The target is a DUF2203 family protein from Chloroflexota.

Target sequence: MPKFFTLAEANEALKVIRPIMDEVMLIRERILDNQPEIWAVVEKSAGNGGNPVLSKMVVEFEKFDALLHQILDTGVQIKNINIGLLDFSAMKAGREVYLCWQHGEGDIAFWHEVDAGYAGRQPIALF

Starting binder sequence: MSESAKKLIKLIESLEELLDENPDATQEELDEVIDEYKDNLIIQMLAEQIKKFIKKLKALADADDSETPEEKAKTIKAKLSIIKKKLQ

The two are predicted to dock like this:
């Protein structure tokens, strides 16, 4: 059953989510920074054995997965990991909407209709 | 093996299958396969890097005018298999 958040519940969840998302975004940066070396190794390789950069990346995948599961266990949706974008399902006048938060923002300041996405964000004052 | 590594392996297998069925697959067709896996957050994060890598492999394969589409696809699949093996 999907969880519906009040604004207060979503802001309380963010207290737990924020430090986890900080670490997720740092792991993301490390994984992305290693990509040029990974691709160069594969491009030149004839199938030789292990590569330390590839092995480290698999360890980073395991950390990333574990932290993402912790975030998702709160009931929030991760809409775009590349910008750390989260949507919290909420009810407004009997219909589902999303409370919208991006990594780096403070408390929730925006909401949008379920089909409007980030581009259609409205100020929380209109919620 | 992590869920993200398993999902990357499945993506690679889908790309290999497309190239088996259509050695002339366009970059747009290959990109569509990658986009189908974006519900996995590692693949969502890496999708543009994967697309760029495959585009580079196709460009390198196209530099050899003597190869048939099947030979070019085989070269691309060989590189995908290297990645798949290292994820295992």
């Amino acid at each position: 059953m999907p969880k519906f958040f009040t604004l207060a519940e979503a802001n309380e969840a963010l207290k737990v989510i924020r430090p986890i998302m900080d670490e997720v975004m740092l792991i993301r940066e490390r994984i992305l920074d290693n990509q040029p070396e990974i691709w160069a190794v594969v491009e030149k390789s004839a199938g030789n054995g292990g590569n330390p950069v590839l092995s480290k990346m698999v360890v980073e995948f395991e950390k990333f997965d574990a932290l993402l599961h912790q975030i998702l266990d709160t009931g929030v949706q991760i809409k775009n990991i590349n910008i750390g974008l989260l949507d919290f399902s909420a009810m407004k006048a009997g219909r589902e909407v999303y409370l919208c938060w991006q990594h780096g923002e403070g408390d929730i300041a925006f909401w949008h209709e379920v089909d409007a996405g980030y581009a259609g964000r409205q100020p929380i004052a209109l919620f | 093996m992590s869920e993200s590594a398993k999902k990357l392996i499945k993506l690679i297998e889908s790309l290999e299958e497309l190239l088996d069925e259509n050695p002339d697959a366009t970059q747009e067709e290959l990109d569509e396969v990658i986009d189908e896996y974006k519900d996995n957050l590692i693949i969502q994060m890496l999708a543009e890097q994967i697309k760029k890598f495959i585009k580079k492999l196709k460009a390198l394969a196209d530099a050899d005018d003597s190869e048939t589409p099947e030979e070019k696809a085989k070269t691309i699949k060989a590189k995908l298999s290297i990645i798949k093996k290292k994820l295992q």

All structures and binding effects described here are computed predictions, not measurements.

## Design 1: Ala5→Ser/Thr75→Phe

Neither Ala5 in binder helix 1 nor Thr75 in helix 4 contacts the target consistently. As long as Ala5→Ser/Thr75→Phe is included, the binder is predicted to far outbind the starting design, and this variant becomes the baseline. Ser5 only grazes target Val58 and Phe61, and Phe75 stays off the interface. However, binder Ser4 now packs on target Phe61, and binder Lys79 and Ile82 on target Val42. The benefit may be indirect, through better seating of both helices, and cannot be assigned to either mutation.

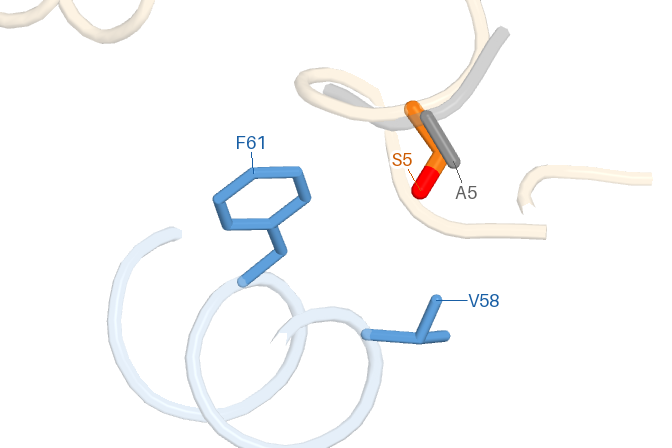
Ala5→Ser beside target Val58 and Phe61, with the old side chain gray, the new one orange and target residues blue. Here and below, any dashes link polar atoms that lie close in one sampled model; the discussion ignores those that don't recur across predictions.

## Design 2: Ser4→Gln/Gln49→Leu

Binder Ser4 rests on target Phe61 and hydrogen-bonds to target Asp65 through both backbone and side chain, while Gln49 in helix 3 lies against target Gln35. The predicted effect on binding, judged against the baseline, is a large reduction. Gln4 retains a hydrogen bond to Asp65 but loses the backbone bond and Phe61. Leu49 adds target Leu32, which binder Met45 loses. The longer residue at position 4 may keep helix 1 from approaching closely.

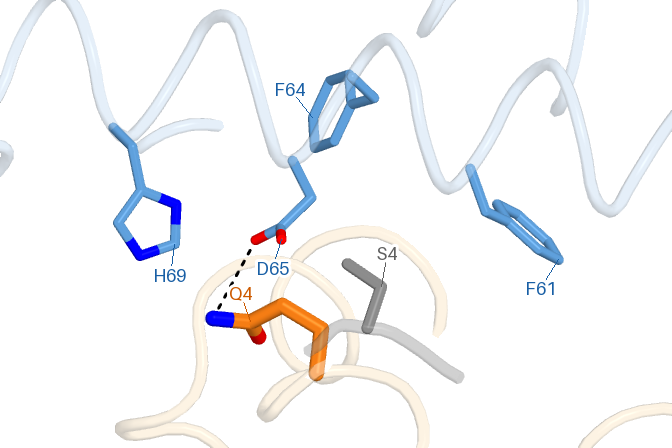
Ser4→Gln with target Phe61, Phe64, Asp65 and His69.

## Design 3: Gln44→Leu/Leu87→Phe

Binder Gln44 packs on target Ile81 and hydrogen-bonds to its backbone and to target Asn82. Leu87 in helix 4 touches target Phe61. The variant and the baseline are predicted to bind about equally, so the baseline stands. Leu44 makes no lasting contact, whereas Phe87 spreads across target Met57, Val58 and Phe61. Broader hydrophobic packing may offset the lost hydrogen bonds.

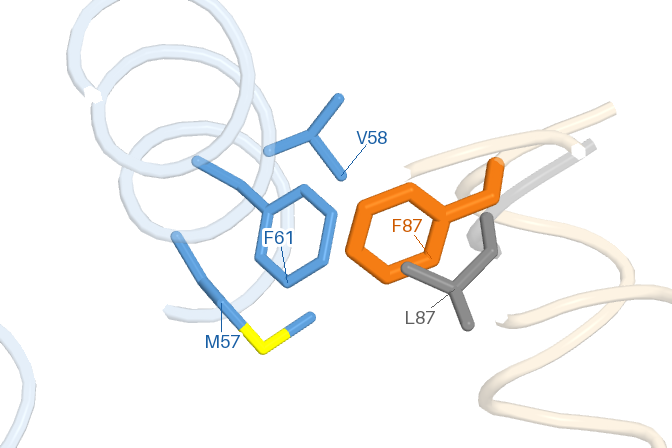
Leu87→Phe with target Met57, Val58 and Phe61.

## Design 4: Lys79→Arg/Ile82→Ala

Binder Lys79 packs on target Val42 and Glu43 and hydrogen-bonds to the backbones of target Glu43 and Ser45. Binder Ile82 covers target Val42, Ser45 and Gly47. With these mutations, predicted binding weakens, and neither is kept. Arg79 preserves the bond to Glu43 but not to Ser45, and Ala82 merely brushes target Ala46 and Gly47. Both changes probably loosen the hold on the end of this target helix.

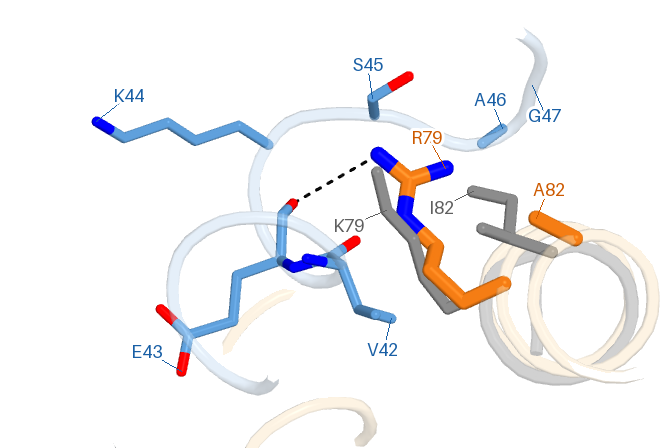
Lys79→Arg and Ile82→Ala with target residues Val42 through Gly47.

## Design 5: Phe53→Tyr/Leu60→Gln

In binder helix 3, Phe53 sits on target Trp39 and Val42, and Leu60 on target Glu43. With this pair included, the binder is expected to underperform the baseline. Tyr53 keeps Trp39 but loses Val42, and Gln60 leaves the interface. Binder Lys79 gains a salt bridge to Glu43, but binder Ser4 loses contacts at the other end of the site. Added polarity may suit this closely packed region poorly.

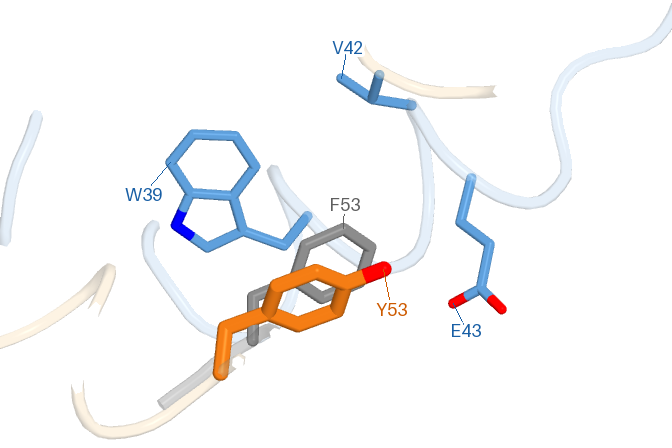
Phe53→Tyr with target Trp39, Val42 and Glu43.

## Design 6: Ser4→Tyr/Ser5→Asn

Binder Ser4 engages target Phe61 and Asp65, and Ser5 lightly touches target Val58 and Phe61. Relative to the baseline, the computed effect is a large loss of binding. Tyr4 makes only glancing contact, and Asn5 has no steady partner. Binder Ser2, Glu3 and Leu8 also lose contacts. As in design 2, a bulkier residue at position 4 appears to displace the start of helix 1.

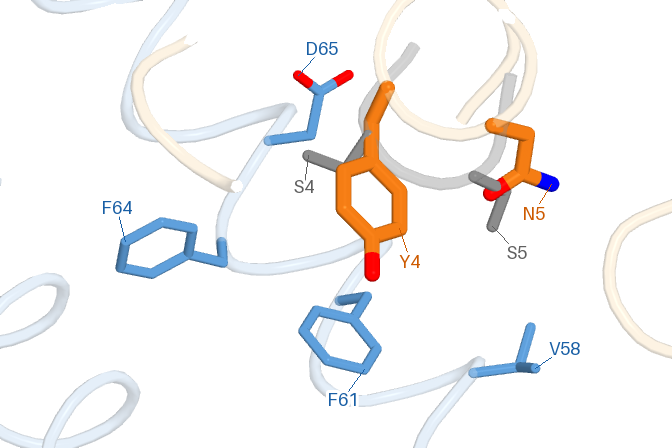
Ser4→Tyr and Ser5→Asn with target Val58, Phe61, Phe64 and Asp65.

## Design 7: Met1→Ser/Leu60→Ile

Binder Met1 has no stable target contact, and Leu60 packs on target Glu43. Set against the baseline, the variant is predicted to bind tighter, and it becomes the new baseline. Ser1 remains uninvolved, and Ile60 touches the same Glu43. The contacts do not explain the gain or show which mutation supplies it.

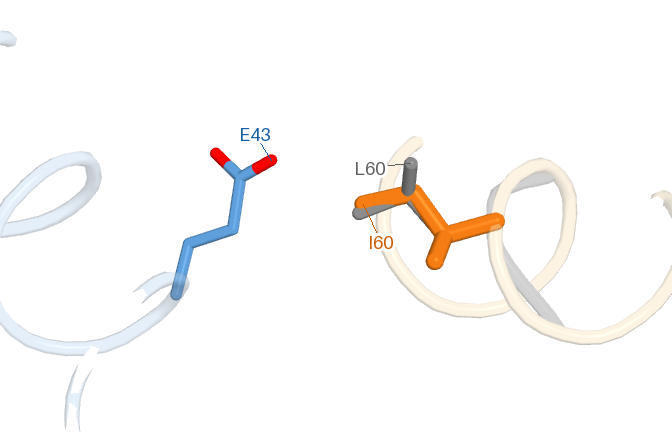
Leu60→Ile with target Glu43.

## Design 8: Phe53→Asp/Ile82→Met

Binder Phe53 contacts target Trp39 and Val42, while binder Ile82 contacts target Val42 and Ser45. With these mutations, modelled binding falls far below the baseline. Asp53 touches only Trp39, Met82 disengages, and the binder shifts position, losing N-terminal contacts with target Phe61 and Asp65. A small carboxylate is probably a poor substitute for an aromatic ring on this nonpolar surface, particularly near the negatively charged target Glu43.

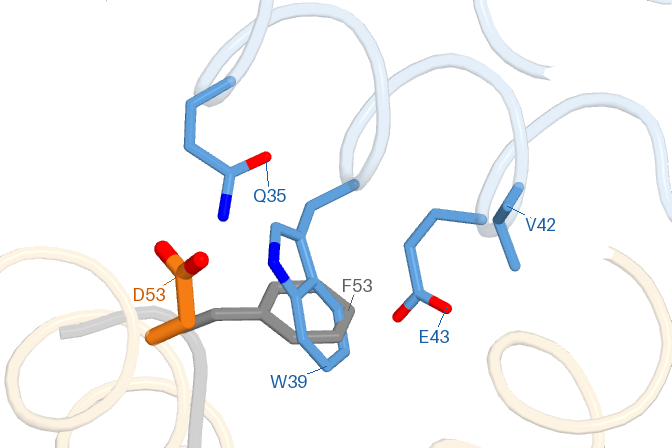
Phe53→Asp with target Gln35, Trp39, Val42 and Glu43.

## Design 9: Ile82→Asn/Ile83→Asn

Both binder isoleucines pack on target Val42, with Ile82 also reaching target Ser45 and Ile83 target Trp39. As long as both asparagines are present, the binder is predicted to trail the baseline by a wide margin. Asn82 has no consistent contact, and Asn83 retains only Trp39. Polar amides likely cover Val42 poorly, and asparagine's low helix propensity may also unsettle helix 4.

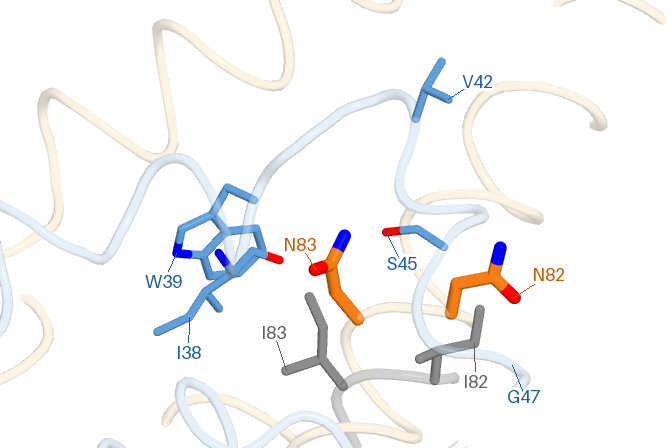
Ile82→Asn and Ile83→Asn with target Ile38, Trp39, Val42, Ser45 and Gly47.

## Design 10: Met45→Leu/Glu67→Leu

Met45 in binder helix 3 reaches target Arg28, Ile31, Leu32 and Phe64. Glu67 lies in a binder loop, without a steady target partner. The predicted effect is a reduction in binding from the baseline. Leu45 misses Phe64, the neighboring binder Gln44 loses its backbone bond to target Asn82, and Leu67 adds no contact. Methionine's longer, flexible chain may span this pocket better than branched leucine.

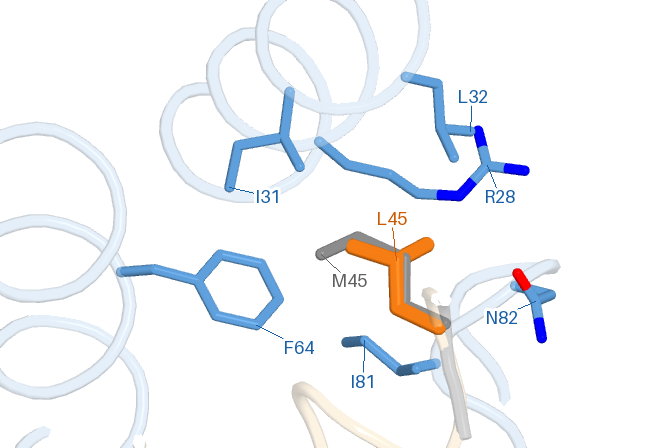
Met45→Leu with target Arg28, Ile31, Leu32, Phe64, Ile81 and Asn82.

## Design 11: Leu41→Ile/Phe53→Leu

Binder Leu41 packs on target Leu68 and Ile78, and binder Phe53 on target Trp39 and Val42. Compared with the baseline, the variant is predicted to bind more weakly. Ile41 adds target Phe64 and Ile81, but Leu53 and binder Ile82 both lose Val42. Every replacement of Phe53 so far gives up that contact, suggesting that its loss outweighs the added packing at position 41.

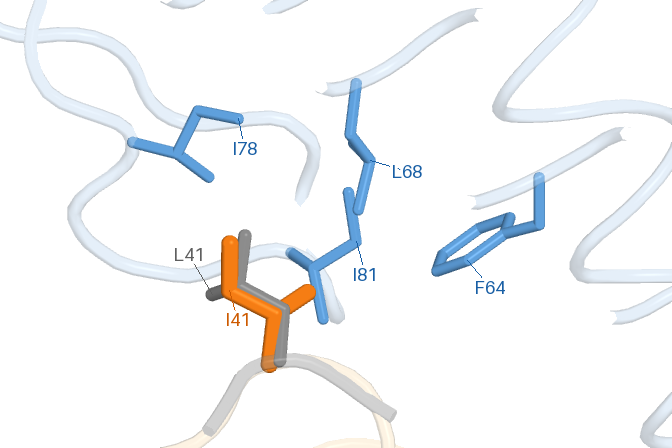
Leu41→Ile with target Phe64, Leu68, Ile78 and Ile81.

## Design 12: Ser5→Gln/Leu87→Glu

Binder Ser5 skims target Val58 and Phe61, and binder Leu87 packs on that same Phe61. With these mutations, computed binding drops sharply from the baseline. Neither new residue holds a contact, and binder Ser2 and Glu3 lose their hydrogen bonds to target Asp65. Glutamate likely fits poorly on the hydrophobic patch that accommodates leucine or phenylalanine, although Gln5 may also contribute.

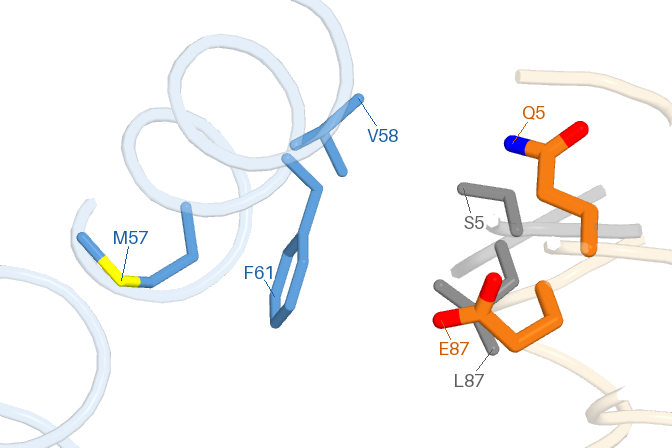
Leu87→Glu and Ser5→Gln with target Met57, Val58 and Phe61.

## Design 13: Phe53→Tyr/Lys56→Asn

Binder Phe53 covers target Trp39 and Val42, and one helical turn later Lys56 forms a salt bridge with target Glu43. Carrying both mutations, the binder is expected to fall well short of the baseline. Tyr53 trades Val42 for target Ala40, and Asn56 has no lasting partner. The binder moves, forming some new contacts but losing N-terminal bonds to target Asp65. Removing the charge pair probably compounds the altered ring packing.

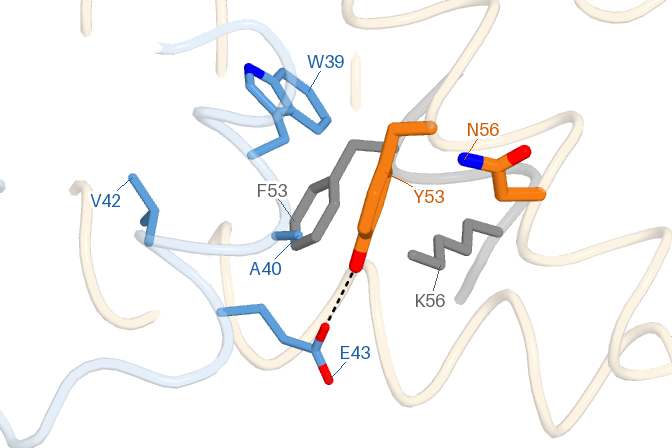
Phe53→Tyr and Lys56→Asn with target Trp39, Ala40, Val42 and Glu43.

## Design 14: Lys56→Pro/Ile82→Val

Binder Lys56 pairs with target Glu43, and binder Ile82 rests on target Val42 and Ser45. The modelled effect, judged against the baseline, is a large reduction in binding. Val82 keeps both contacts and adds target Ala46, whereas Pro56 and binder Ile60 both lose Glu43. Proline is the likelier cause, since it removes the salt bridge and can kink a helix from within.

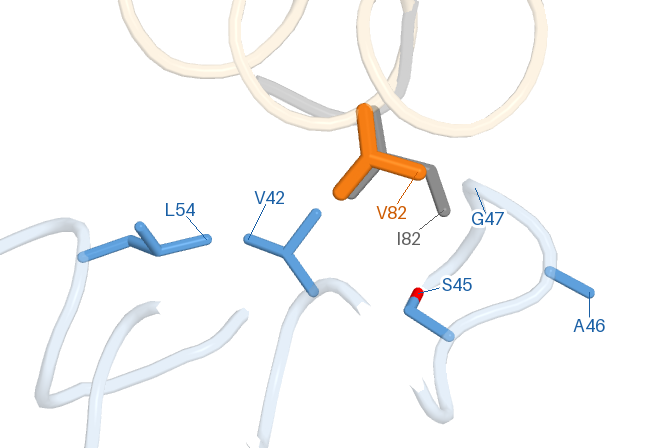
Ile82→Val with target Val42, Ser45, Ala46, Gly47 and Leu54.

## Design 15: Asp31→Glu/Leu41→Pro

Asp31 in binder helix 2 makes no regular target contact, while Leu41 touches target Leu68 and Ile78. The variant is predicted to bind tighter than the baseline and replaces it. Pro41 keeps Leu68 and exchanges Ile78 for target Phe64 and Ile81, and binder Gln44 gains packing on target Asn80. Proline is often tolerated at the start of a helix, as here, and its compact ring may suit this hydrophobic patch. Glu31 stays off the interface, but an indirect contribution cannot be excluded.

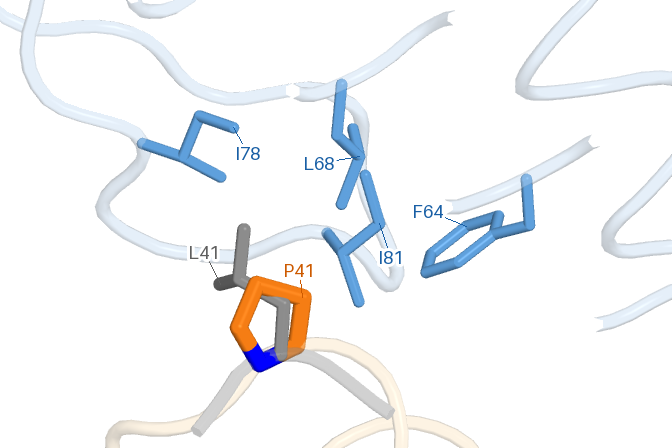
Leu41→Pro with target Phe64, Leu68, Ile78 and Ile81.

## Design 16: Leu46→Phe/Lys56→Arg

Binder Leu46 contacts target Gln35 and Phe61, and binder Lys56 packs and pairs with target Glu43. With these mutations, predicted binding is much weaker than the baseline's. Arg56 preserves the salt bridge and Phe46 adds target Ile31, but binder Pro41 loses target Phe64 and binder Met45 loses target Leu32. The larger ring may crowd its neighbors, though the contacts only partly account for so large a drop.

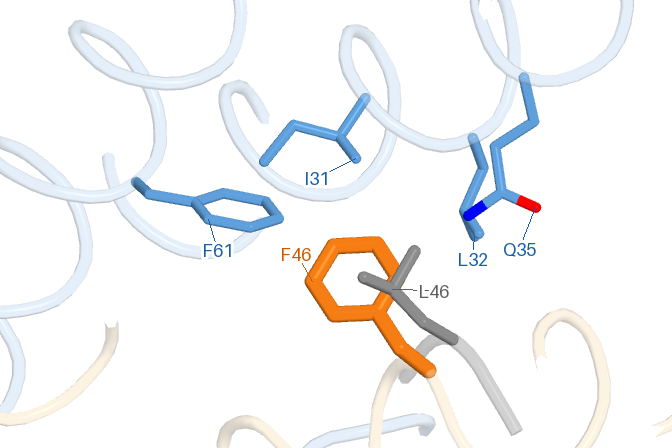
Leu46→Phe with target Ile31, Leu32, Gln35 and Phe61.

## Design 17: Ser2→Val/Lys79→Leu

Binder Ser2 touches target Glu62 and hydrogen-bonds to target Asp65. Binder Lys79 packs on target Val42 and Glu43 and bonds to the backbone at Glu43 and Ser45. With both mutations in place, the binder is predicted to perform far below the baseline. No reliable binding arrangement emerges, so new contacts cannot be assigned. Losing hydrogen-bonding side chains at both ends of the interface is a plausible cause.

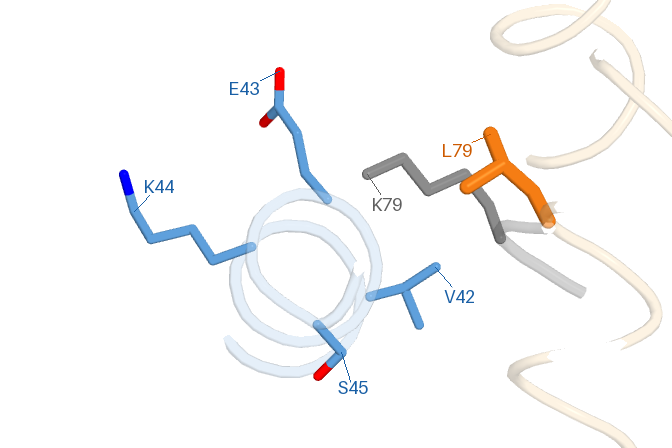
Lys79→Leu with target Val42, Glu43, Lys44 and Ser45.

## Design 18: Lys79→Trp/Ile82→Met

Binder Lys79 bonds to the target backbone at Glu43 and Ser45, beside binder Ile82 on target Val42 and Ser45. The predicted effect is a large loss of binding relative to the baseline, and the binder's placement is again uncertain. Tryptophan probably cannot reproduce lysine's bonds to the exposed carbonyls at the end of the target helix. Met82, which disengages in design 8, may add to the loss.

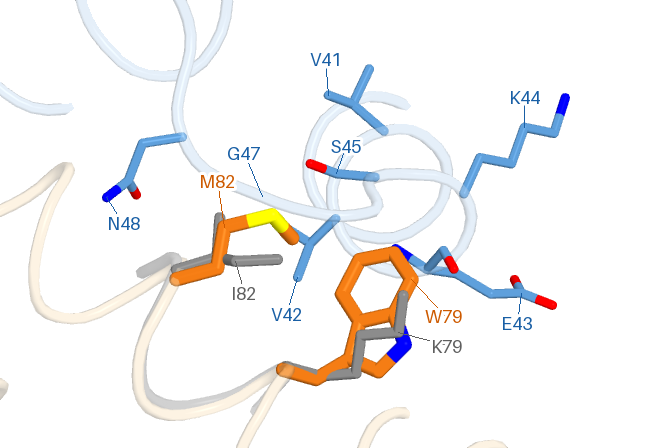
Lys79→Trp and Ile82→Met, overlaid on the baseline's pose, with target Val41 through Ser45, Gly47 and Asn48.

## Final design

Design 15 is the best overall, combining Met1→Ser, Ala5→Ser, Asp31→Glu, Leu41→Pro, Leu60→Ile and Thr75→Phe. It is predicted to bind far better than the starting design, with a confidently modelled interface.

Final binder sequence: SSESSKKLIKLIESLEELLDENPDATQEELEEVIDEYKDNPIIQMLAEQIKKFIKKLKAIADADDSETPEEKAKFIKAKLSIIKKKLQ

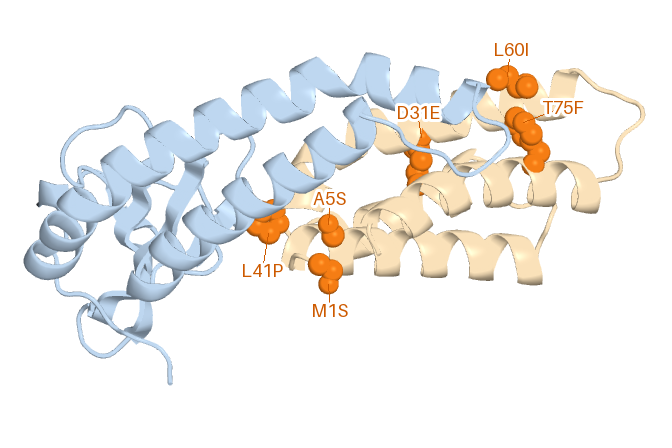
The final complex, with the target pale blue, the binder pale orange and side chains that differ from the start as orange spheres.

## What the target wants from a binder

Because mutations come in pairs, preferences at single positions are inferences. The predictions favor nonpolar coverage of two target regions. Around target Trp39 and Val42, they favor phenylalanine at binder position 53 and aliphatic residues at 50, 82 and 83. Across target Ile31, Leu32, Phe61, Phe64 and Leu68, they favor binder Pro41, Ile42, a long flexible Met45, a moderately sized Leu46 and a hydrophobic residue at 87.

Polar contacts frame these regions. Small serines at binder positions 2 and 4 bond to target Asp65. Binder Lys56 pairs with target Glu43, which binder Ile60 also touches, and binder Lys79 bonds to the adjacent target backbone. Binder Gln44 engages target Ile81 and Asn82, although its loss is tolerated alongside Phe87.

The predictions disfavor added bulk at binder positions 4 and 46, polar or charged residues at 53, 82, 83 and 87, replacement of Lys56 or Lys79, and proline in the interior of helix 3.